User: What surface does this minibinder cover on its target, a DUF2513 domain-containing protein from Bacillota?

Target: MKLNQDCVRDALLAIEDIGTINNRLSLSDLLNTDFCKKYDINNLGYTVSKLLEAGFINASTINSLGGKGFIIRSITWDGHQFLDNIRDKDIWDKTKSIISKVSSVSLPILSDVAKNVLLQKLGLD

Starting binder: NLYEESAAAFQLHYKVVEELKALPKNTDDAIDELVEITNEASKTGDYEGAMRKMLEVLERAKAAQ

A model of the two together, with the target as the first chain:
């Protein structure tokens, strides 16, 4: 399954929007948000798994024979930095444009590209 | 069959989490215990035992309110 970059951004926005200081969020909680209701649960679950692997969220996995569930606790420091870099739509659209030159990128590379786009816009690189 | 038992345990897990989140006092430790119970069942295949333990966790959390 290929990573959906918009789903990555929307999932983080949803966690931020409905999160509290003591989060225990499920995929169903995210799917009920305006950010994520457009995604199917398999694509959202894949996105959340990659966010966890990349260290952008803290979550517990719940394993079954039919797949994985999640209990999402928080966005990490690195996850917040990434989200803040891609929150601006112009930064996000430019980031997607750059990575569209290759077939796929990992979340760490996506994050590095977004950071560079932001720095260039600010004149700091 | 084992797939049906796993699906039933998964459904019960989320139902119990919803009930725990609805209780007035904090139940984060109980929710964390449910994760351990469900993941142990995925290793052993004992989904019926796991579901019993999930209900025991819920009853203990209700009694602690």
């Amino acid at each position: 399954m290929k990573l959906n970059q918009d789903c990555v951004r929307d999932a983080l926005l949803a966690i931020e929007d409905i999160g509290t200081i003591n989060n225990r969020l499920s995929l169903s909680d995210l799917l009920n948000t305006d950010f994520c209701k457009k995604y199917d649960i398999n694509n959202l679950g894949y996105t959340v798994s990659k966010l966890l692997e990349a260290g952008f969220i803290n979550a517990s996995t719940i394993n079954s024979l039919g797949g994985k569930g999640f209990i999402i606790r928080s966005i990490t420091w690195d996850g917040h930095q990434f989200l803040d870099n891609i929150r601006d739509k112009d930064i996000w659209d430019k980031t997607k444009s750059i990575i569209s030159k290759v077939s796929s990128v990992s979340l760490p590379i996506l994050s590095d590209v977004a950071k560079n786009v932001l720095l260039q816009k600010l004149g700091l690189d | 069959n084992l797939y049906e038992e796993s699906a039933a345990a998964f459904q019960l897990h989320y139902k119990v989490v919803e009930e725990l989140k609805a209780l007035p006092k904090n139940t984060d430790d109980a929710i964390d215990e449910l994760v351990e119970i469900t993941n142990e069942a995925s290793k052993t295949g004992d989904y019926e035992g796991a579901m019993r333990k999930m209900l025991e966790v819920l009853e203990r959390a209700k009694a602690a309110q």

Expert: The site spans strands and a loop from Ser60 to Arg73 of the target, along with its Ile21 to Ser26 loop and Asp29 in a helix. The 65-residue starting binder has no reliable placement on it. All structures and outcomes here are computed predictions, unverified by measurement. Each trial mutates the working design, meaning the best binder so far.

User: Classify the effect of D28N with T38N on binding: increased, decreased or unchanged?

Expert: Greatly increased, the predictions say. The binder now has a defined position, with both new residues of its second helix in contact. Asn28 hydrogen-bonds to the backbone of target Asn22 and rests against target Arg24, while Asn38 meets target Ile62 and bonds to the backbone of target Asn63. Neutral amides plausibly suit these backbone groups, though neither mutation is tested alone here. Both enter the working design.

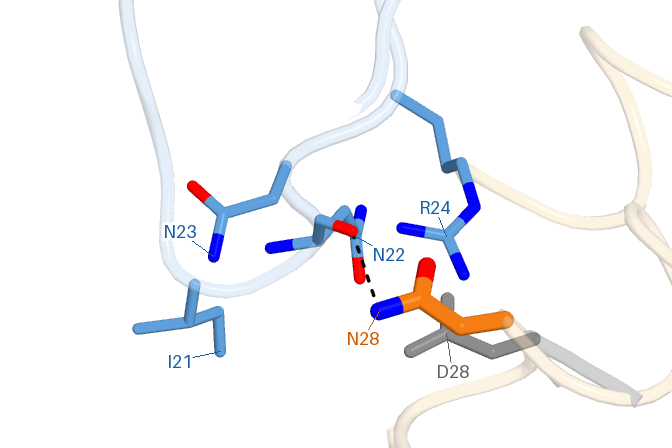
D28N is shown near target Ile21 to Arg24, with the old side chain gray, the new one orange and target residues blue. Here and below, any dashes link polar atoms that lie close in one sampled model; the discussion ignores those that don't recur across predictions.

User: Give a verdict on F10I with N38Y: tighter, looser or the same?

Expert: Much looser in the model, with no reliable placement, so the pair is dropped. Phe10, on the binder's first helix, normally lies against target Ile62, Ser64, Lys68 and Gly69. Isoleucine may cover that patch poorly, and tyrosine may be too large to reproduce Asn38's backbone bond.

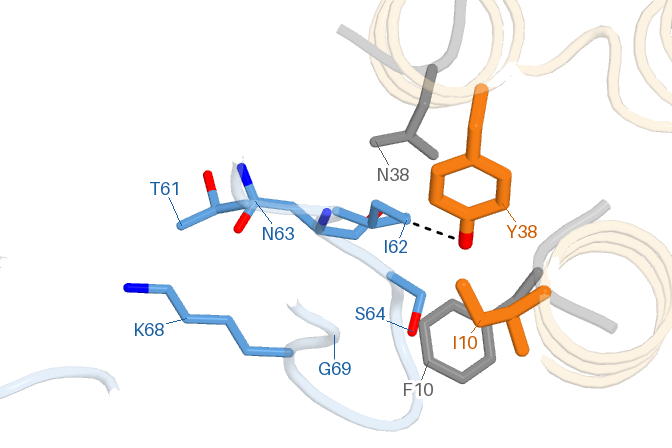
N38Y and F10I appear with target Thr61 to Ser64, Lys68 and Gly69.

User: With L2I and N28D, does the binder still hold on as well?

Expert: No, it is predicted to hold on far less well, and its position becomes uncertain. The working design keeps Leu2 against target Leu65 and Asn28 bonded to target Asn22. Aspartate lacks the amide's hydrogen-bond donor, which could matter, but the reshaped side chain at position 2 may contribute too.

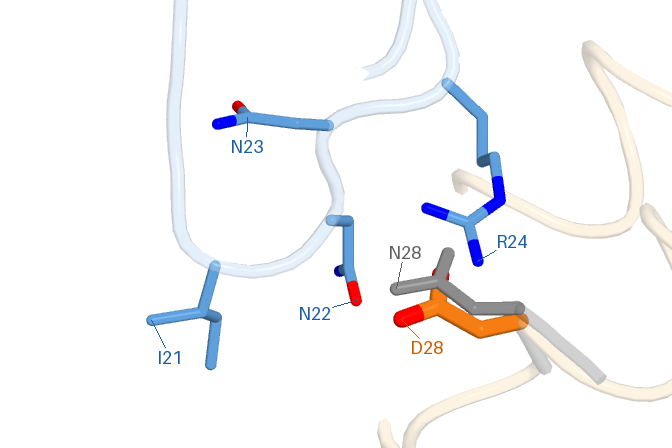
N28D is drawn beside target Ile21 to Arg24.

User: Evaluate Y3A with S6A against the working design.

Expert: It probably underperforms by a wide margin, and no dependable complex emerges. Tyr3 and Ser6, early in the binder's first helix, both touch target Leu65, and Ser6 also hydrogen-bonds to its backbone. The alanines remove a ring and a hydroxyl, either of which may help secure this target loop.

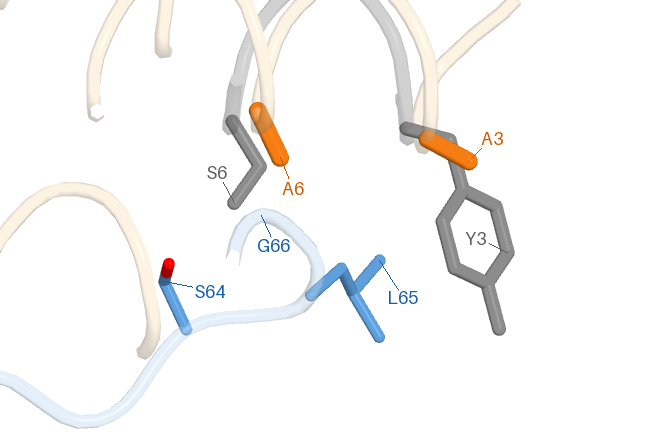
S6A and Y3A appear with target Ser64, Leu65 and Gly66.

User: Is binding lower or higher after Y3F with N38I?

Expert: Lower, as modelled. Phe3 still meets target Leu65 and adds its neighbor Gly66. Ile38 stays against target Ile62, but its hydrocarbon side chain cannot bond to target Asn63, a possible cause of the decline. Phe10 also loses target Lys68. New bonds from binder Asn39 to the backbone of target Thr61 and Asn63 apparently do not compensate.

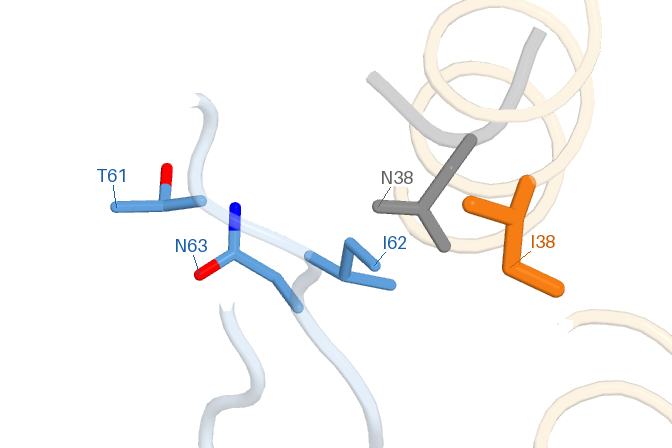
N38I is shown with target Thr61, Ile62 and Asn63.

User: Does H13M with Y14E leave binding increased, decreased or unchanged?

Expert: Decreased, by prediction. In the first helix, Met13 touches target Ile62 as histidine does. Tyr14's contacts with target Ser26 and Ile62 vanish, along with its bond to the backbone of target Phe70, and Glu14 merely grazes target Ser28. Losing the tyrosine seems the likelier cost, although other contacts shift too.

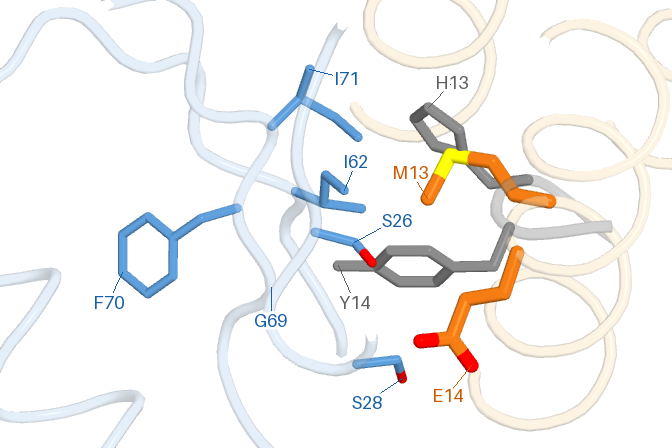
Y14E and H13M appear among target Ser26, Ser28, Ile62, Phe70 and Ile71.

User: What is the verdict on S6F with Y14M: tighter, looser or the same?

Expert: Far looser is the prediction, with no settled binding position. Each mutation removes a hydroxyl from a residue that bonds to target backbone, Ser6 at target Leu65 and Tyr14 at target Phe70. Phenylalanine may also crowd the loop, but this trial cannot separate those effects.

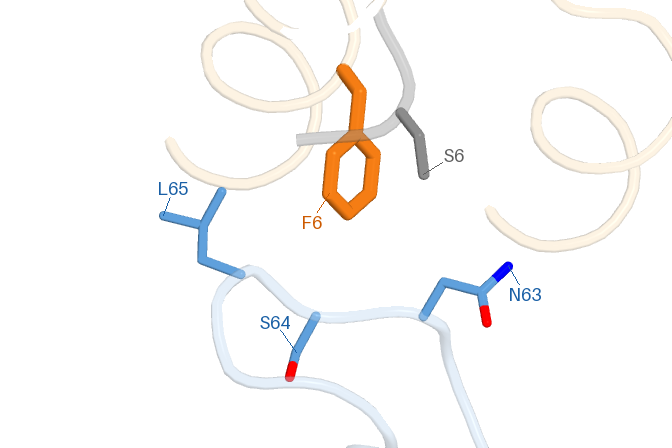
S6F is drawn near target Asn63, Ser64 and Leu65.

User: Does the F10E variant hold onto the target as well as before?

Expert: No, it is expected to hold on less well. Glu10 touches and hydrogen-bonds to target Ser64, but gives up the ring's contacts with target Ile62, Lys68 and Gly69. A polar bond seems a poor exchange for broad nonpolar coverage.

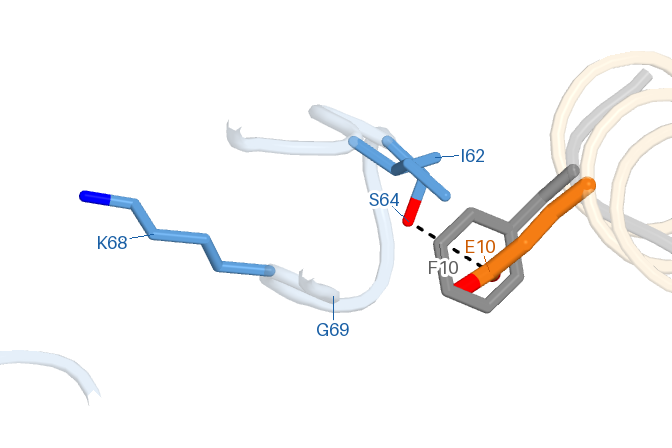
F10E appears with target Ile62, Ser64, Lys68 and Gly69.

User: How does S6Y compare with the working design?

Expert: It probably underperforms badly. This mutation alone leaves the binder without a reliable placement. Serine sits close enough to bond to the backbone of target Leu65, whereas tyrosine carries its hydroxyl beyond a bulky ring. A need for a small polar residue would also fit the alanine and phenylalanine trials.

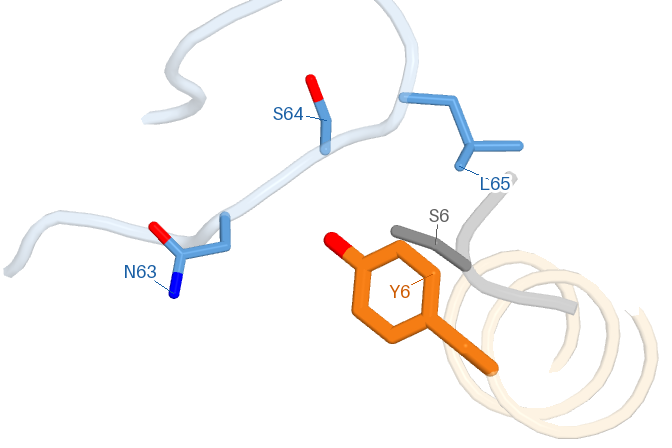
S6Y is shown beside target Asn63, Ser64 and Leu65.

User: After F10Q with H13W, is binding lower or higher?

Expert: Lower in the predictions. Gln10 trades the ring's contacts for a hydrogen bond to target Ser64, much as glutamate does. Trp13 reaches target Ile71 as well as Ile62, but binder Tyr14 loses its hold on target Ser26, Ile62 and Phe70. Either mutation could be responsible.

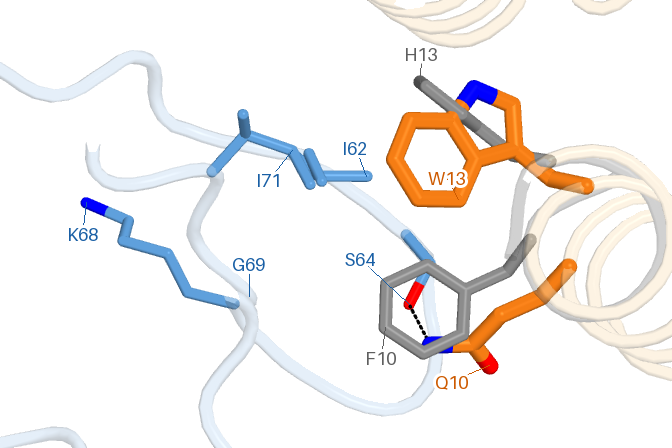
F10Q and H13W appear with target Ile62, Ser64, Lys68, Gly69 and Ile71.

User: Classify binding after H13F with D32I: increased, decreased or unchanged?

Expert: Sharply decreased in the model, which gives no trustworthy arrangement. In the working design, His13 touches target Ile62, and Asp32, on the second helix, forms a salt bridge with target Arg24. Isoleucine cannot pair with that charge, though this trial alone does not assign the blame.

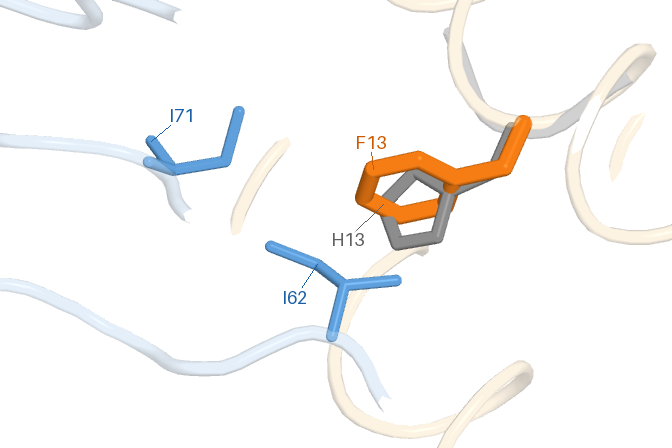
H13F is drawn with target Ile62 and Ile71.

User: Give a verdict on N39D: tighter, looser or the same?

Expert: About the same, as predicted. Asn39, on the second helix, only brushes target Thr61, and aspartate makes no lasting contact, so there seems little to lose. Binder Val35 gains contact with target Ile71 without clear benefit. The working design keeps Asn39.

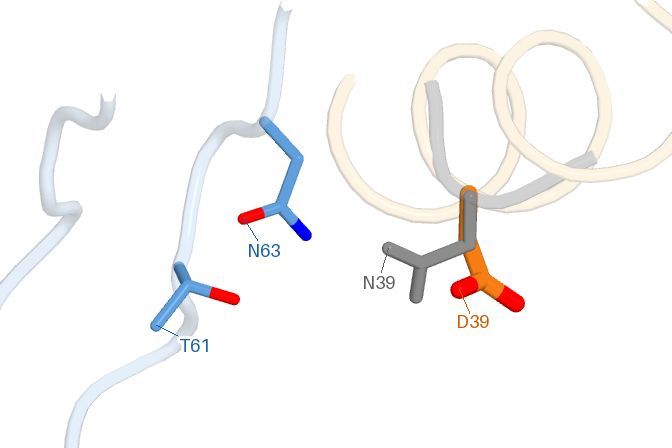
N39D appears near target Thr61 and Asn63.

User: With K21R and I31M, does the binder hold on as well?

Expert: No, its predicted hold is far weaker, and its placement is unresolved. Lys21, on the first helix, bonds to the backbone of target Arg24 and forms a salt bridge with target Asp29. Ile31, on the second, leans on that same arginine. The mutations preserve charge and nonpolar character respectively, so shape probably matters at one or both positions.

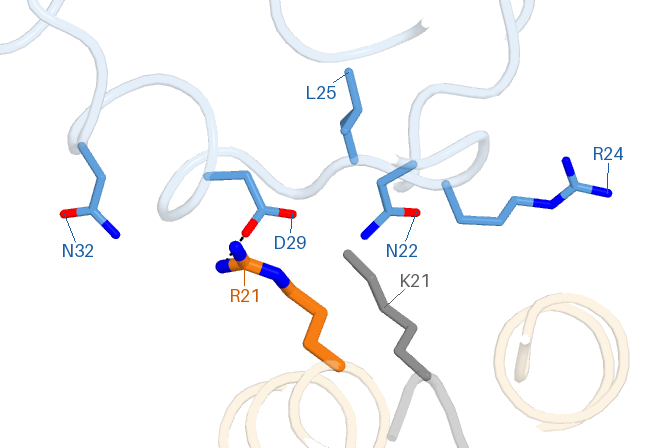
K21R is shown with target Asn22, Arg24, Leu25, Asp29 and Asn32.

User: Evaluate H13F alone against the working design.

Expert: It probably outperforms it by a wide margin, and it is carried forward. Phe13 keeps histidine's contact with target Ile62 and adds target Ile71, while binder Val35 now meets both. A nonpolar ring plausibly completes a hydrophobic cluster between the helices and the target strands. This also points to D32I as the likely problem in the earlier pairing.

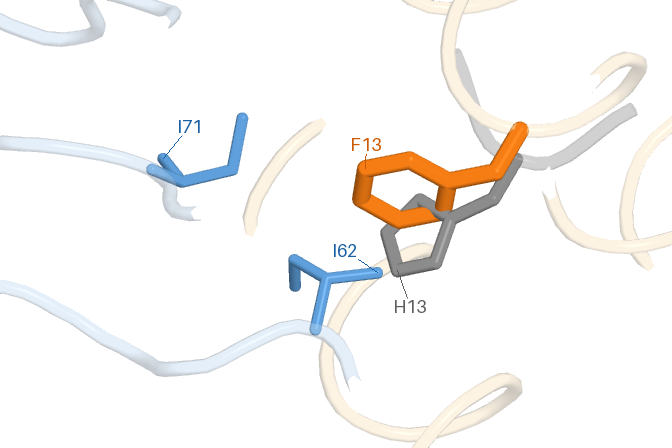
H13F appears beside target Ile62 and Ile71.

User: Is binding lower or higher after Y3D with Y14I?

Expert: Much lower, as computed, so both tyrosines stay. Asp3 retains target Leu65 but loses target Gly66, and binder Leu2 slips off that leucine. Ile14 makes no stable contact, forfeiting target Ser26, Ile62 and the bond to Phe70. Every replacement of Tyr14 so far accompanies a decline, though always alongside another mutation.

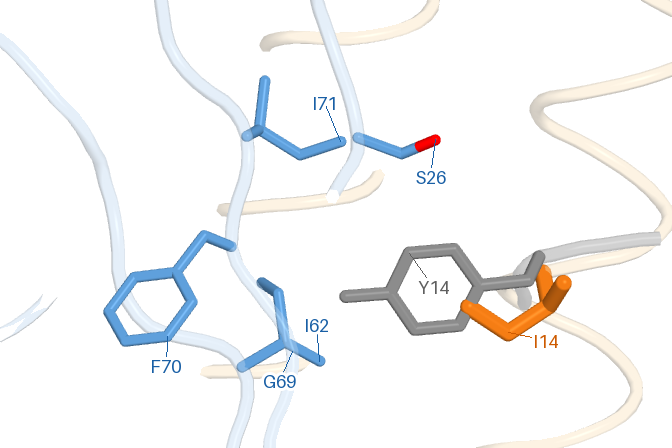
Y14I is drawn with target Ser26, Ile62 and Gly69 to Ile71.

User: Classify the effect of N26D with S42N on binding: increased, decreased or unchanged?

Expert: Increased, in the predictions, and both join the working design. In the binder's loop, Asn26 has no lasting contact, and Asp26 only skims target Asn22. On the second helix, Asn42 bonds to the backbone of target Asn63, just as serine does. These contacts do not explain the gain, and neither mutation can be singled out.

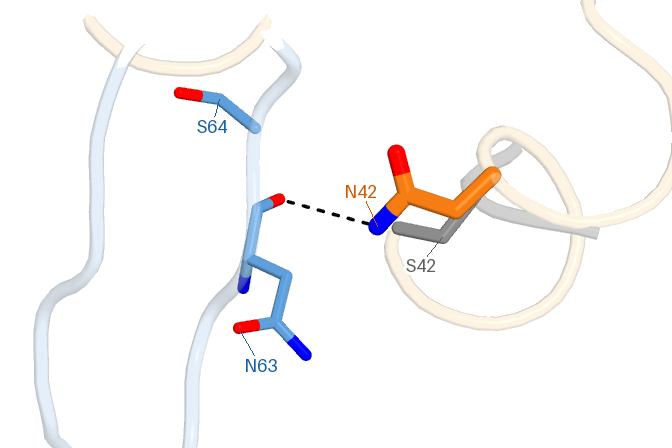
S42N appears with target Asn63 and Ser64.

User: Which design is best overall, and what does this target want from a binder?

Expert: The best carries H13F, N26D, D28N, T38N and S42N. It is predicted to be far better than the start, with a confidently modelled interface.

Final binder: NLYEESAAAFQLFYKVVEELKALPKDTNDAIDELVEINNEANKTGDYEGAMRKMLEVLERAKAAQ

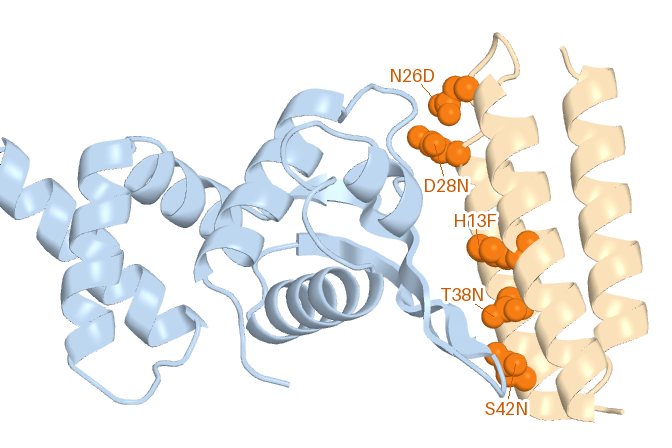
The whole final complex shows the target in pale blue and the binder in pale orange, with side chains that differ from the start as orange spheres.

The predictions favor a nonpolar center over target Ile62 and Ile71, supplied by binder Phe10, Phe13, Val17 and Val35. Single mutations support both phenylalanines.

Around that center, they favor side chains that bond to target backbone: a small Ser6 at target Leu65, flanked by binder Leu2 and Tyr3; Tyr14 at target Phe70; and the amides of Asn38 and Asn42 at target Asn63. Near target Arg24, they favor a neutral Asn28, a nonpolar Ile31 and an acidic Asp32, with Lys21 reaching target Asp29. Most of these preferences rest on paired mutations and are less certain.

They disfavor bulk at binder position 6 and polar replacements for Phe10. More tentatively, they argue against removing Tyr14, putting hydrophobic residues at 32 or 38, or assuming that conservative swaps at 21 and 31 are harmless.